# Side-chain swaps in a minibinder for acyloxyacyl hydrolase

The target was acyloxyacyl hydrolase from Rhodobacterales.

Target sequence: MKRHLISLLACGLGLPGSALADSSVIGLTRDGTNRGSGIVAEYHWTGALAEGDRFTAGWATSVLADNNHNGFVGFGVSAEYQISGQNFIEASFMPGYYKEGDVDLGGHMHFRSTLGIGTNITDSAALSFAFSHISNGGLNDRNPGMDMVMLRLTRRY

Starting binder sequence: FFSPTNVEGAYLAAKGKSKDGIKLLENELKRLLDDGDADDDDILETKKFLIAVRADHAISTAADALN

Every structure described here, and every gain, loss or tie, was computed rather than measured.

1. The first candidate, Ile59→Tyr in the binder's third helix, scored far below the starting design, which served as the current lead. Ile59 had only grazed the target's Ile26 and Tyr157, and with tyrosine the binder could not be placed reliably. A long, rigid aromatic side chain may have been hard to accommodate there, although the light original contacts offered little explanation.

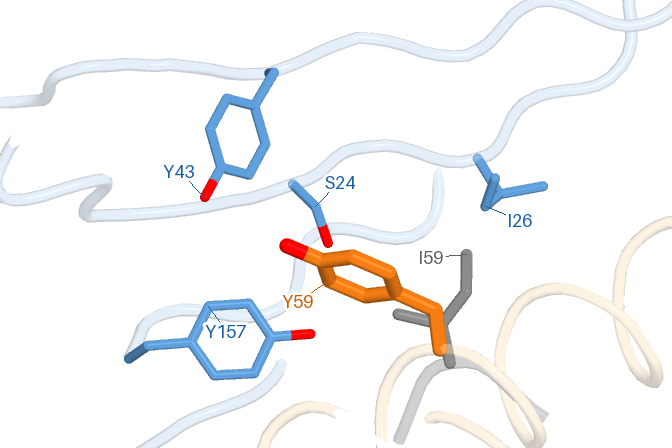
Ile59→Tyr near target Ser24, Ile26, Tyr43 and Tyr157, with the old side chain gray, the new one orange and target residues blue, as in all the close-ups. Dashes in these pictures mark polar contacts in a single prediction; the discussion ignores those that don't recur across predictions.

2. Leu44→Trp, also in helix 3, underperformed badly in silico. The leucine had rested against Ser37 on a target strand and Asn67 in a target loop, whereas the tryptophan left the binding mode uncertain. The much larger indole ring plausibly did not fit the space beside these small polar residues.

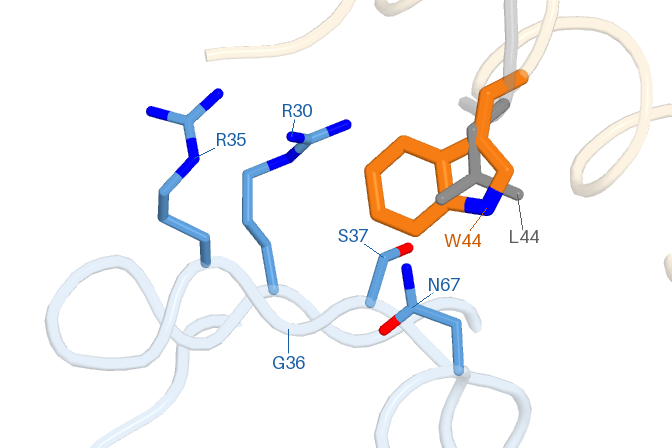
Leu44→Trp with target Arg30, Arg35, Gly36, Ser37 and Asn67.

3. With Leu44→Phe, predicted affinity was again much lower than that of the current lead. No dependable arrangement replaced the leucine's fit against target Ser37 and Asn67. Phenylalanine is hydrophobic like leucine and smaller than tryptophan, so the result suggested that the site depended on a compact, branched shape as well as on nonpolar character.

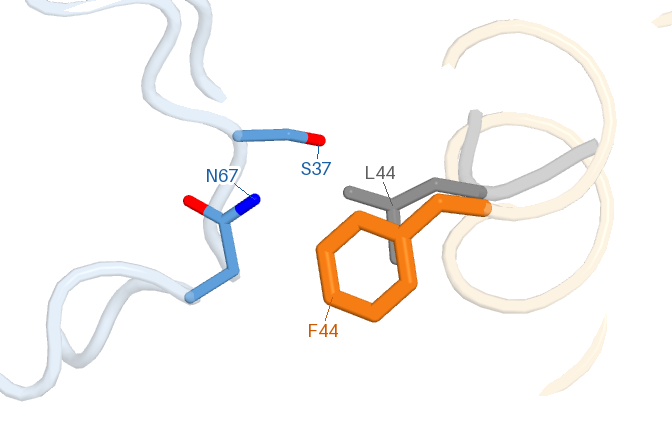
Leu44→Phe beside target Ser37 and Asn67.

4. Lys48→Pro came out behind in the prediction. Like the lysine, the proline touched target Ile39, which the binder's Ala52 now reached as well. However, Ala52 left target Leu28, and the binder's Leu44 lost target Ser37 and Asn67. Proline lacks a backbone amide hydrogen and may have bent helix 3, displacing residues one turn away on either side.

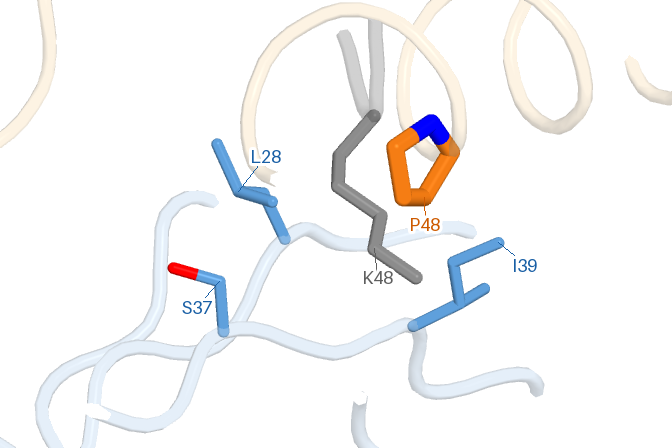
Lys48→Pro with target Leu28, Ser37 and Ile39.

5. The candidate carrying Ile51→Trp scored well below the current lead. Ile51, in helix 3, had lain against target Ile39. The tryptophan met target Ile26 instead, while the binder's Lys48 picked up target Leu28. These new hydrophobic contacts apparently did not make up for the original pairing of two branched aliphatic side chains.

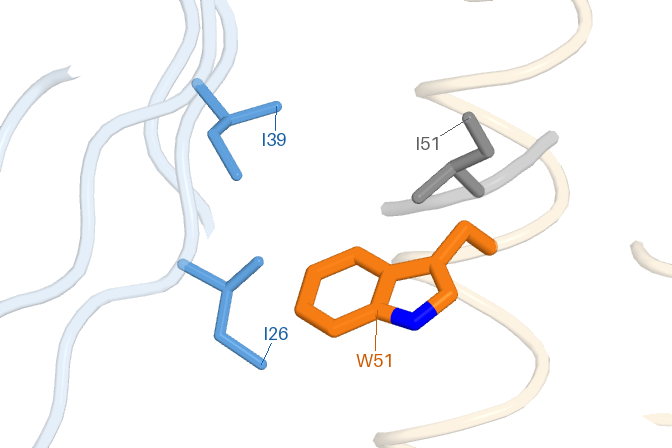
Ile51→Trp with target Ile26 and Ile39.

6. Asn67→Ile, at the binder's C-terminus, underperformed by a wide margin in silico. The asparagine had touched the target's first residue, Met1, and after the swap the complex had no trustworthy model. Isoleucine would ordinarily suit a methionine neighbour, and this peripheral contact did not explain so large a decline.

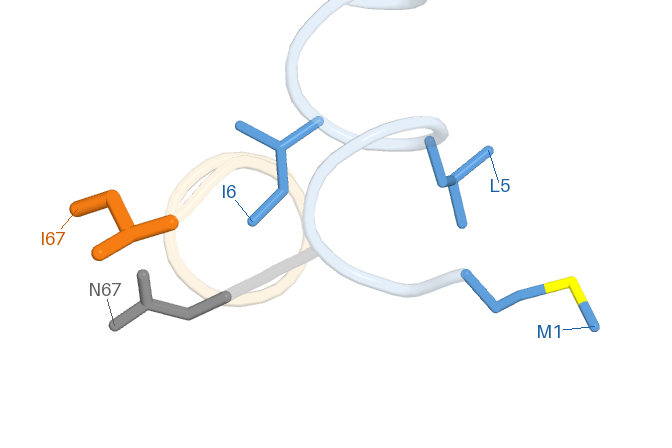
Asn67→Ile near target Met1, Leu5 and Ile6.

7. Predicted affinity was lower for Phe49→Ile. From helix 3, the phenyl ring had spanned target Leu28 and Leu151, but the shorter isoleucine reached only Leu28. The binder's Glu45 gained a hydrogen bond to target Ser37, and its Lys48 met target Leu28 and hydrogen-bonded to the backbone of target Gly38. Meanwhile, binder Ile51 and Ala52 parted from target Ile39 and Leu28, respectively. The added polar bonds seemed a poor trade for the lost hydrophobic coverage.

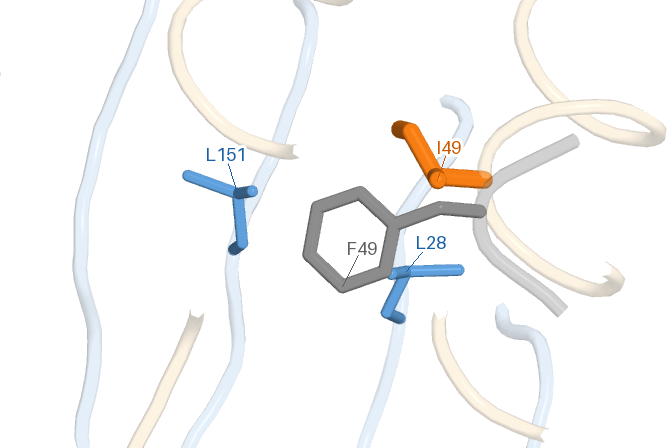
Phe49→Ile with target Leu28 and Leu151.

8. Ala58→Pro outperformed the starting design in silico and became the current lead. Neither residue at this helix 3 position made lasting contact with the target. The gains were next door, where the binder's Ile59 settled against target Ile26 and Arg155, and its Ser60 leaned on Arg155. Proline may have reshaped the later part of the helix so that these residues lay closer to the target's strands. The swaps that followed were made with Pro58 in place.

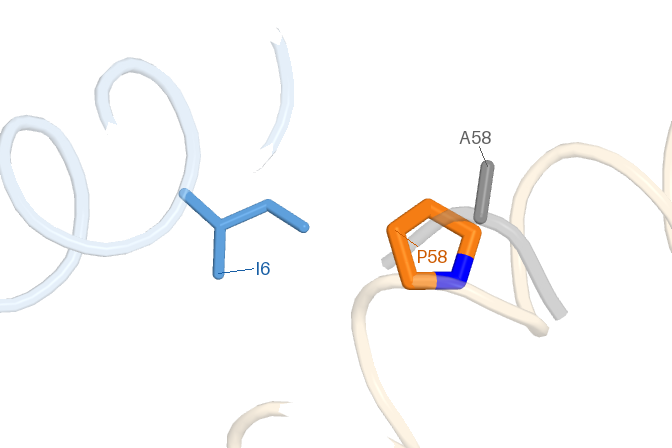
Ala58→Pro with target Ile6.

9. Lys48→Leu fell far behind the current lead in the prediction. In that lead, the lysine lay across target Ser37 and Ile39, but with leucine no reliable complex emerged. Lysine can offer its hydrocarbon stem to a surface while keeping its charged tip in water. Leucine and the earlier proline both lacked that reach and polarity, which may have contributed to both declines.

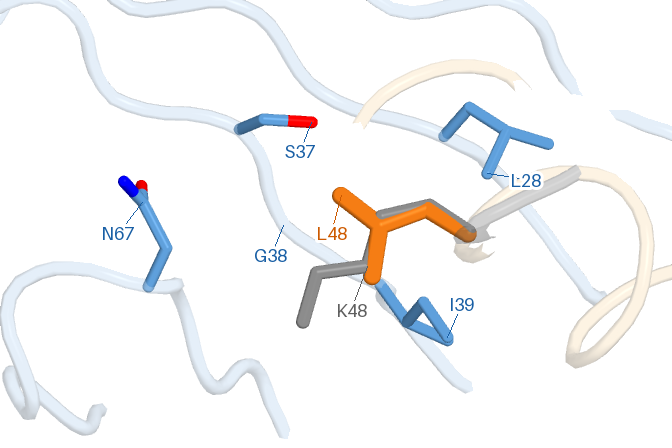
Lys48→Leu, laid onto the earlier design's pose, with target Leu28, Ser37, Gly38, Ile39 and Asn67.

10. For Ser60→Asp, predicted affinity dropped sharply. The serine, in helix 3, had sat against target Arg155, and the aspartate candidate could not be positioned with confidence. Opposite charges might have been expected to pair, but a salt bridge also requires suitable geometry. One possible difficulty was that the binder's Asp56 already engaged this arginine, so the swap put two carboxylates a helical turn apart.

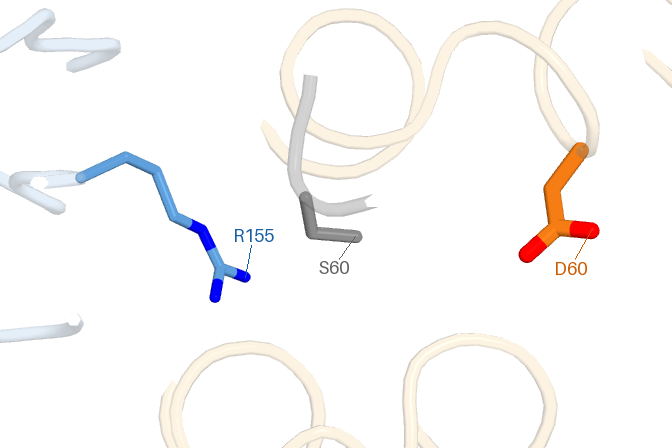
Ser60→Asp, laid onto the earlier design's pose, beside target Arg155.

11. Asp56→Ala scored far below the current lead. From helix 3, the aspartate had touched target Leu153 and formed a salt bridge with target Arg155. With alanine, the binder's placement became doubtful. A methyl group could supply neither the charge nor the reach of the original, and this candidate did not distinguish between the two losses.

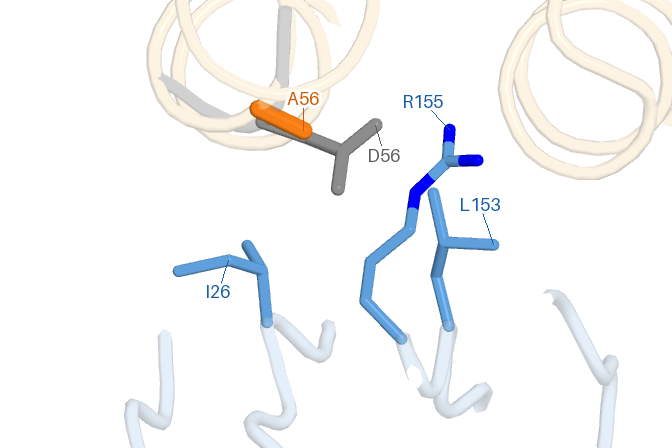
Asp56→Ala, laid onto the earlier design's pose, with target Ile26, Leu153 and Arg155.

12. The swap Leu44→Arg heavily underperformed the current lead in silico. Once more, giving up the leucine's contacts with target Ser37 and Asn67 left no credible binding mode. A positive charge near target Arg35 may have added a penalty. What all three replacements shared, however, was greater size, so a tight spatial limit was the simpler inference.

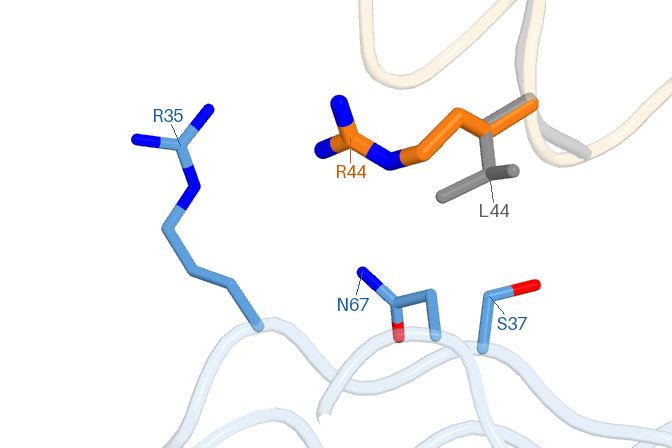
Leu44→Arg, laid onto the earlier design's pose, with target Arg35, Ser37 and Asn67.

13. Thr61→Ala came out a long way behind in the prediction. Neither side chain at this helix 3 position stayed in touch with the target, and the only contact lost was a distant one, between binder Lys48 and target Ser37. The contacts did not account for the size of the effect, which may have arisen within the binder's own structure.

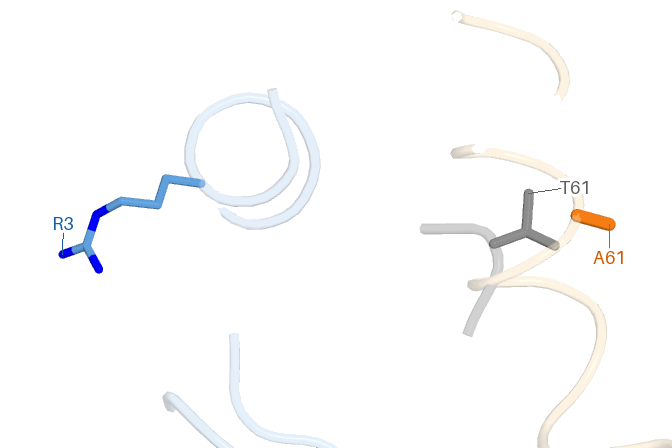
Thr61→Ala with target Arg3.

14. Predicted affinity was much lower with Ala13→Phe, in the binder's first helix. The alanine's backbone had hydrogen-bonded to target Arg155, whereas the phenylalanine merely brushed that residue and Leu153. Elsewhere, binder Asp41 gained a backbone hydrogen bond and Asp42 a salt bridge, both with target Arg30, and binder Glu45 met target Leu28. But binder Phe1 lost target Phe129, and binder Val7 and Phe49 both lost target Leu151. The bulky ring appeared to have levered the binder away from its hydrophobic footing.

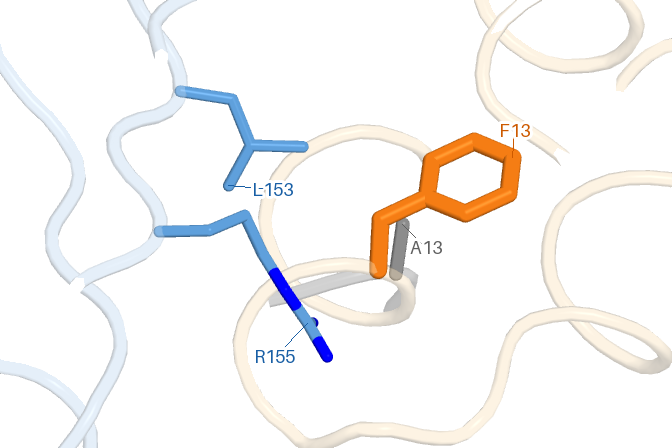
Ala13→Phe with target Leu153 and Arg155.

15. Asp56→Glu scored far below the current lead. The aspartate's contact with target Leu153 and salt bridge to Arg155 gave way to an unresolved binding mode, even though the charge was conserved. Negative charge alone was therefore not enough. The extra methylene may have misplaced the carboxylate or pushed it toward the nonpolar target residues Ile26 and Leu153.

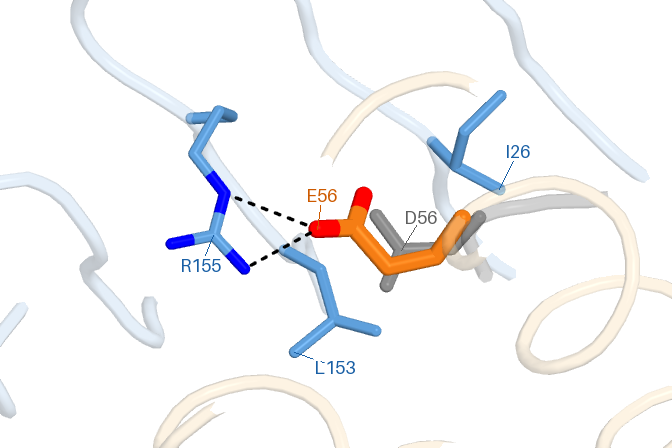
Asp56→Glu, laid onto the earlier design's pose, with target Ile26, Leu153 and Arg155.

16. The Lys15→Tyr candidate underperformed severely in silico. Lys15, in helix 1, had rested on target Ile121, as had the binder's Tyr11 and Ala14 in the starting design. With a tyrosine at position 15, the modelled complex was unreliable. A stiff ring may have been harder than a flexible lysine to fit around an isoleucine that was already well covered.

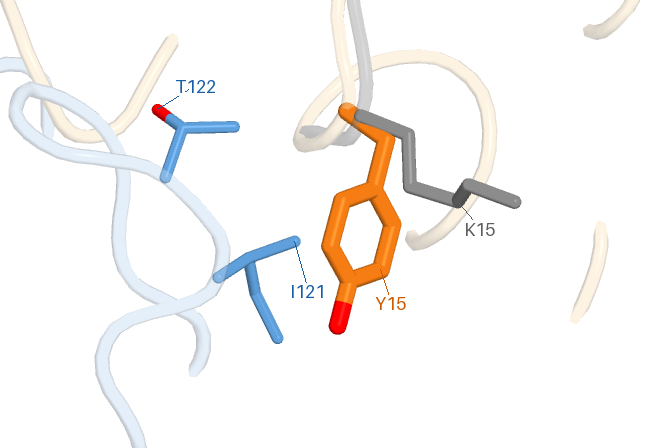
Lys15→Tyr, laid onto the earlier design's pose, with target Ile121 and Thr122.

17. Asp41→Tyr came out about level with the current lead in the prediction and was not carried forward. The aspartate, in helix 3, had formed a salt bridge with target Arg35. The tyrosine lay along target Arg30, Arg35, Gly36 and Ser37, hydrogen-bonding to Arg30 and to the Gly36 backbone. Binder Asp39 took over the bridge to Arg35, and binder Phe1 gained a backbone hydrogen bond to Arg30. Against this, Phe1 lost target Val149 and binder Ile59 lost target Arg155, so the gains and losses seemed to cancel.

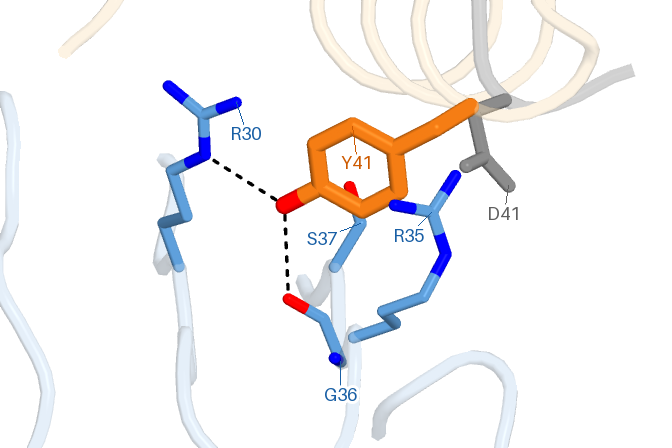
Asp41→Tyr with target Arg30, Arg35, Gly36 and Ser37.

18. Glu45→Gly gave a far lower predicted affinity. The glutamate had only skimmed target Arg30 and Ser37, and glycine kept no regular contact. Binder Phe1 moved from target Phe129 and Val149 to Arg30 and Ser37, binder Phe2 lost target Leu28, and binder Asp41 gained a salt bridge with Arg30. Glycine may have loosened helix 3 and opened a gap that drew the N-terminal rings away from their hydrophobic partners.

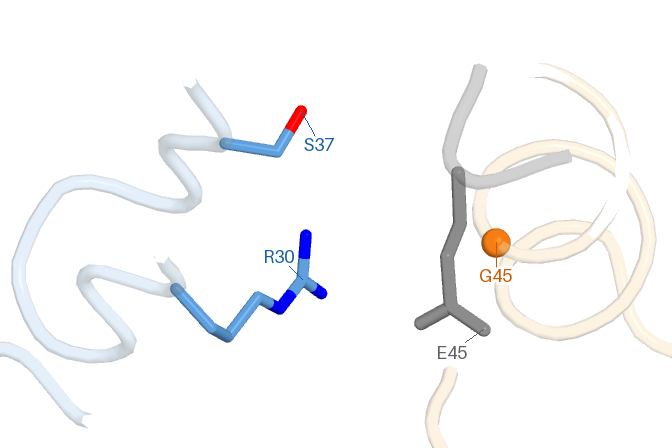
Glu45→Gly with target Arg30 and Ser37.

19. Asp56→Phe scored above the current lead and replaced it. Where the aspartate had touched target Leu153 and paired with Arg155, the ring lay against target Ile26, Leu153, Thr154 and Arg155. The binder's Asp64 now supplied the salt bridge to Arg155, while its Ala10 reached target Leu153 and its Leu66 reached target Ile6. Binder Ala13 lost its backbone hydrogen bond to Arg155, and binder Ser60 lost contact with that arginine. Phenylalanine probably succeeded by covering a largely nonpolar patch, something that neither the small alanine nor the charged glutamate could offer in exchange for the aspartate's well-placed bridge.

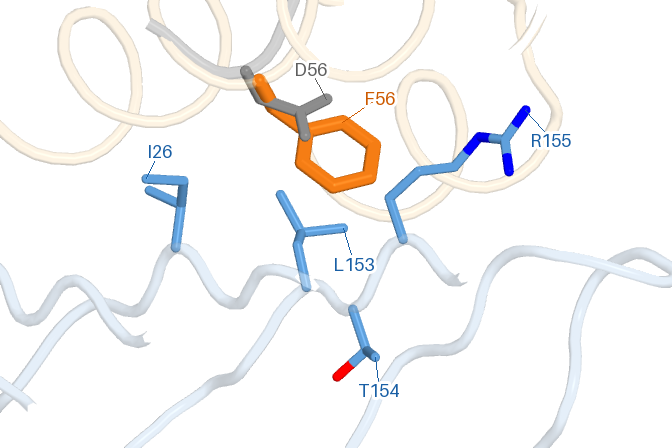
Asp56→Phe with target Ile26, Leu153, Thr154 and Arg155.

The best design overall was Asp56→Phe + Ala58→Pro. It scored far above the starting design in the prediction, and its interface was modelled with confidence.

Final binder sequence: FFSPTNVEGAYLAAKGKSKDGIKLLENELKRLLDDGDADDDDILETKKFLIAVRAFHPISTAADALN

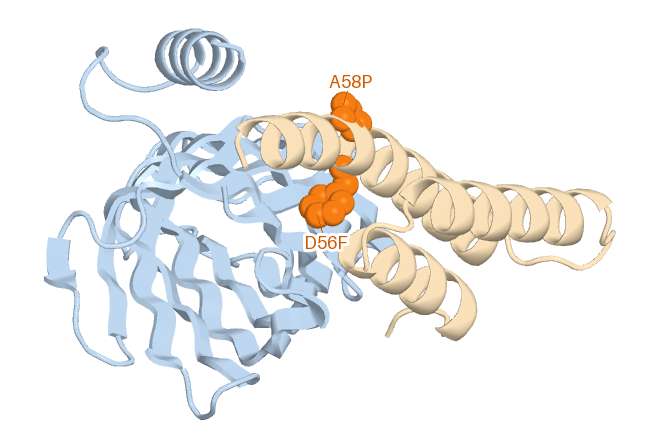
The whole final complex, with the target pale blue, the binder pale orange and the side chains that differ from the start shown as orange spheres.

Taken together, the predictions favored a binder that covered the hydrophobic face of the target's strands with closely fitted side chains. Aromatic residues served at binder positions 49 and 56, with Phe49 spanning target Leu28 and Leu151, and Phe56 lying over target Ile26, Leu153 and Arg155. The binder's Phe1 and Phe2, which were never swapped, covered the region around target Phe129 and Val149. Moderate aliphatic side chains were preferred at binder Leu44, Ile51 and Ile59, flexible lysines at 15 and 48, and small residues at 13 and 60. Acidic residues met the target's arginines in the final model, with binder Asp41 pairing with Arg35, Glu45 with Arg30 and Asp64 with Arg155, although tyrosine did about as well at 41. Proline at 58 and threonine at 61 were favored without lasting target contacts of their own.

The predictions disfavored aromatic bulk at binder positions 13, 15, 44, 51 and 59, arginine at 44, proline or leucine at 48, glycine at 45, and isoleucine at 49 or 67. They also went against alanine or glutamate at 56 and aspartate at 60, so simply placing an acid near target Arg155 was no route to higher predicted affinity. Above all, they favored keeping the hydrophobic contacts around target Leu28, Phe129 and Leu151, whose loss was repeatedly left uncompensated by new hydrogen bonds and salt bridges.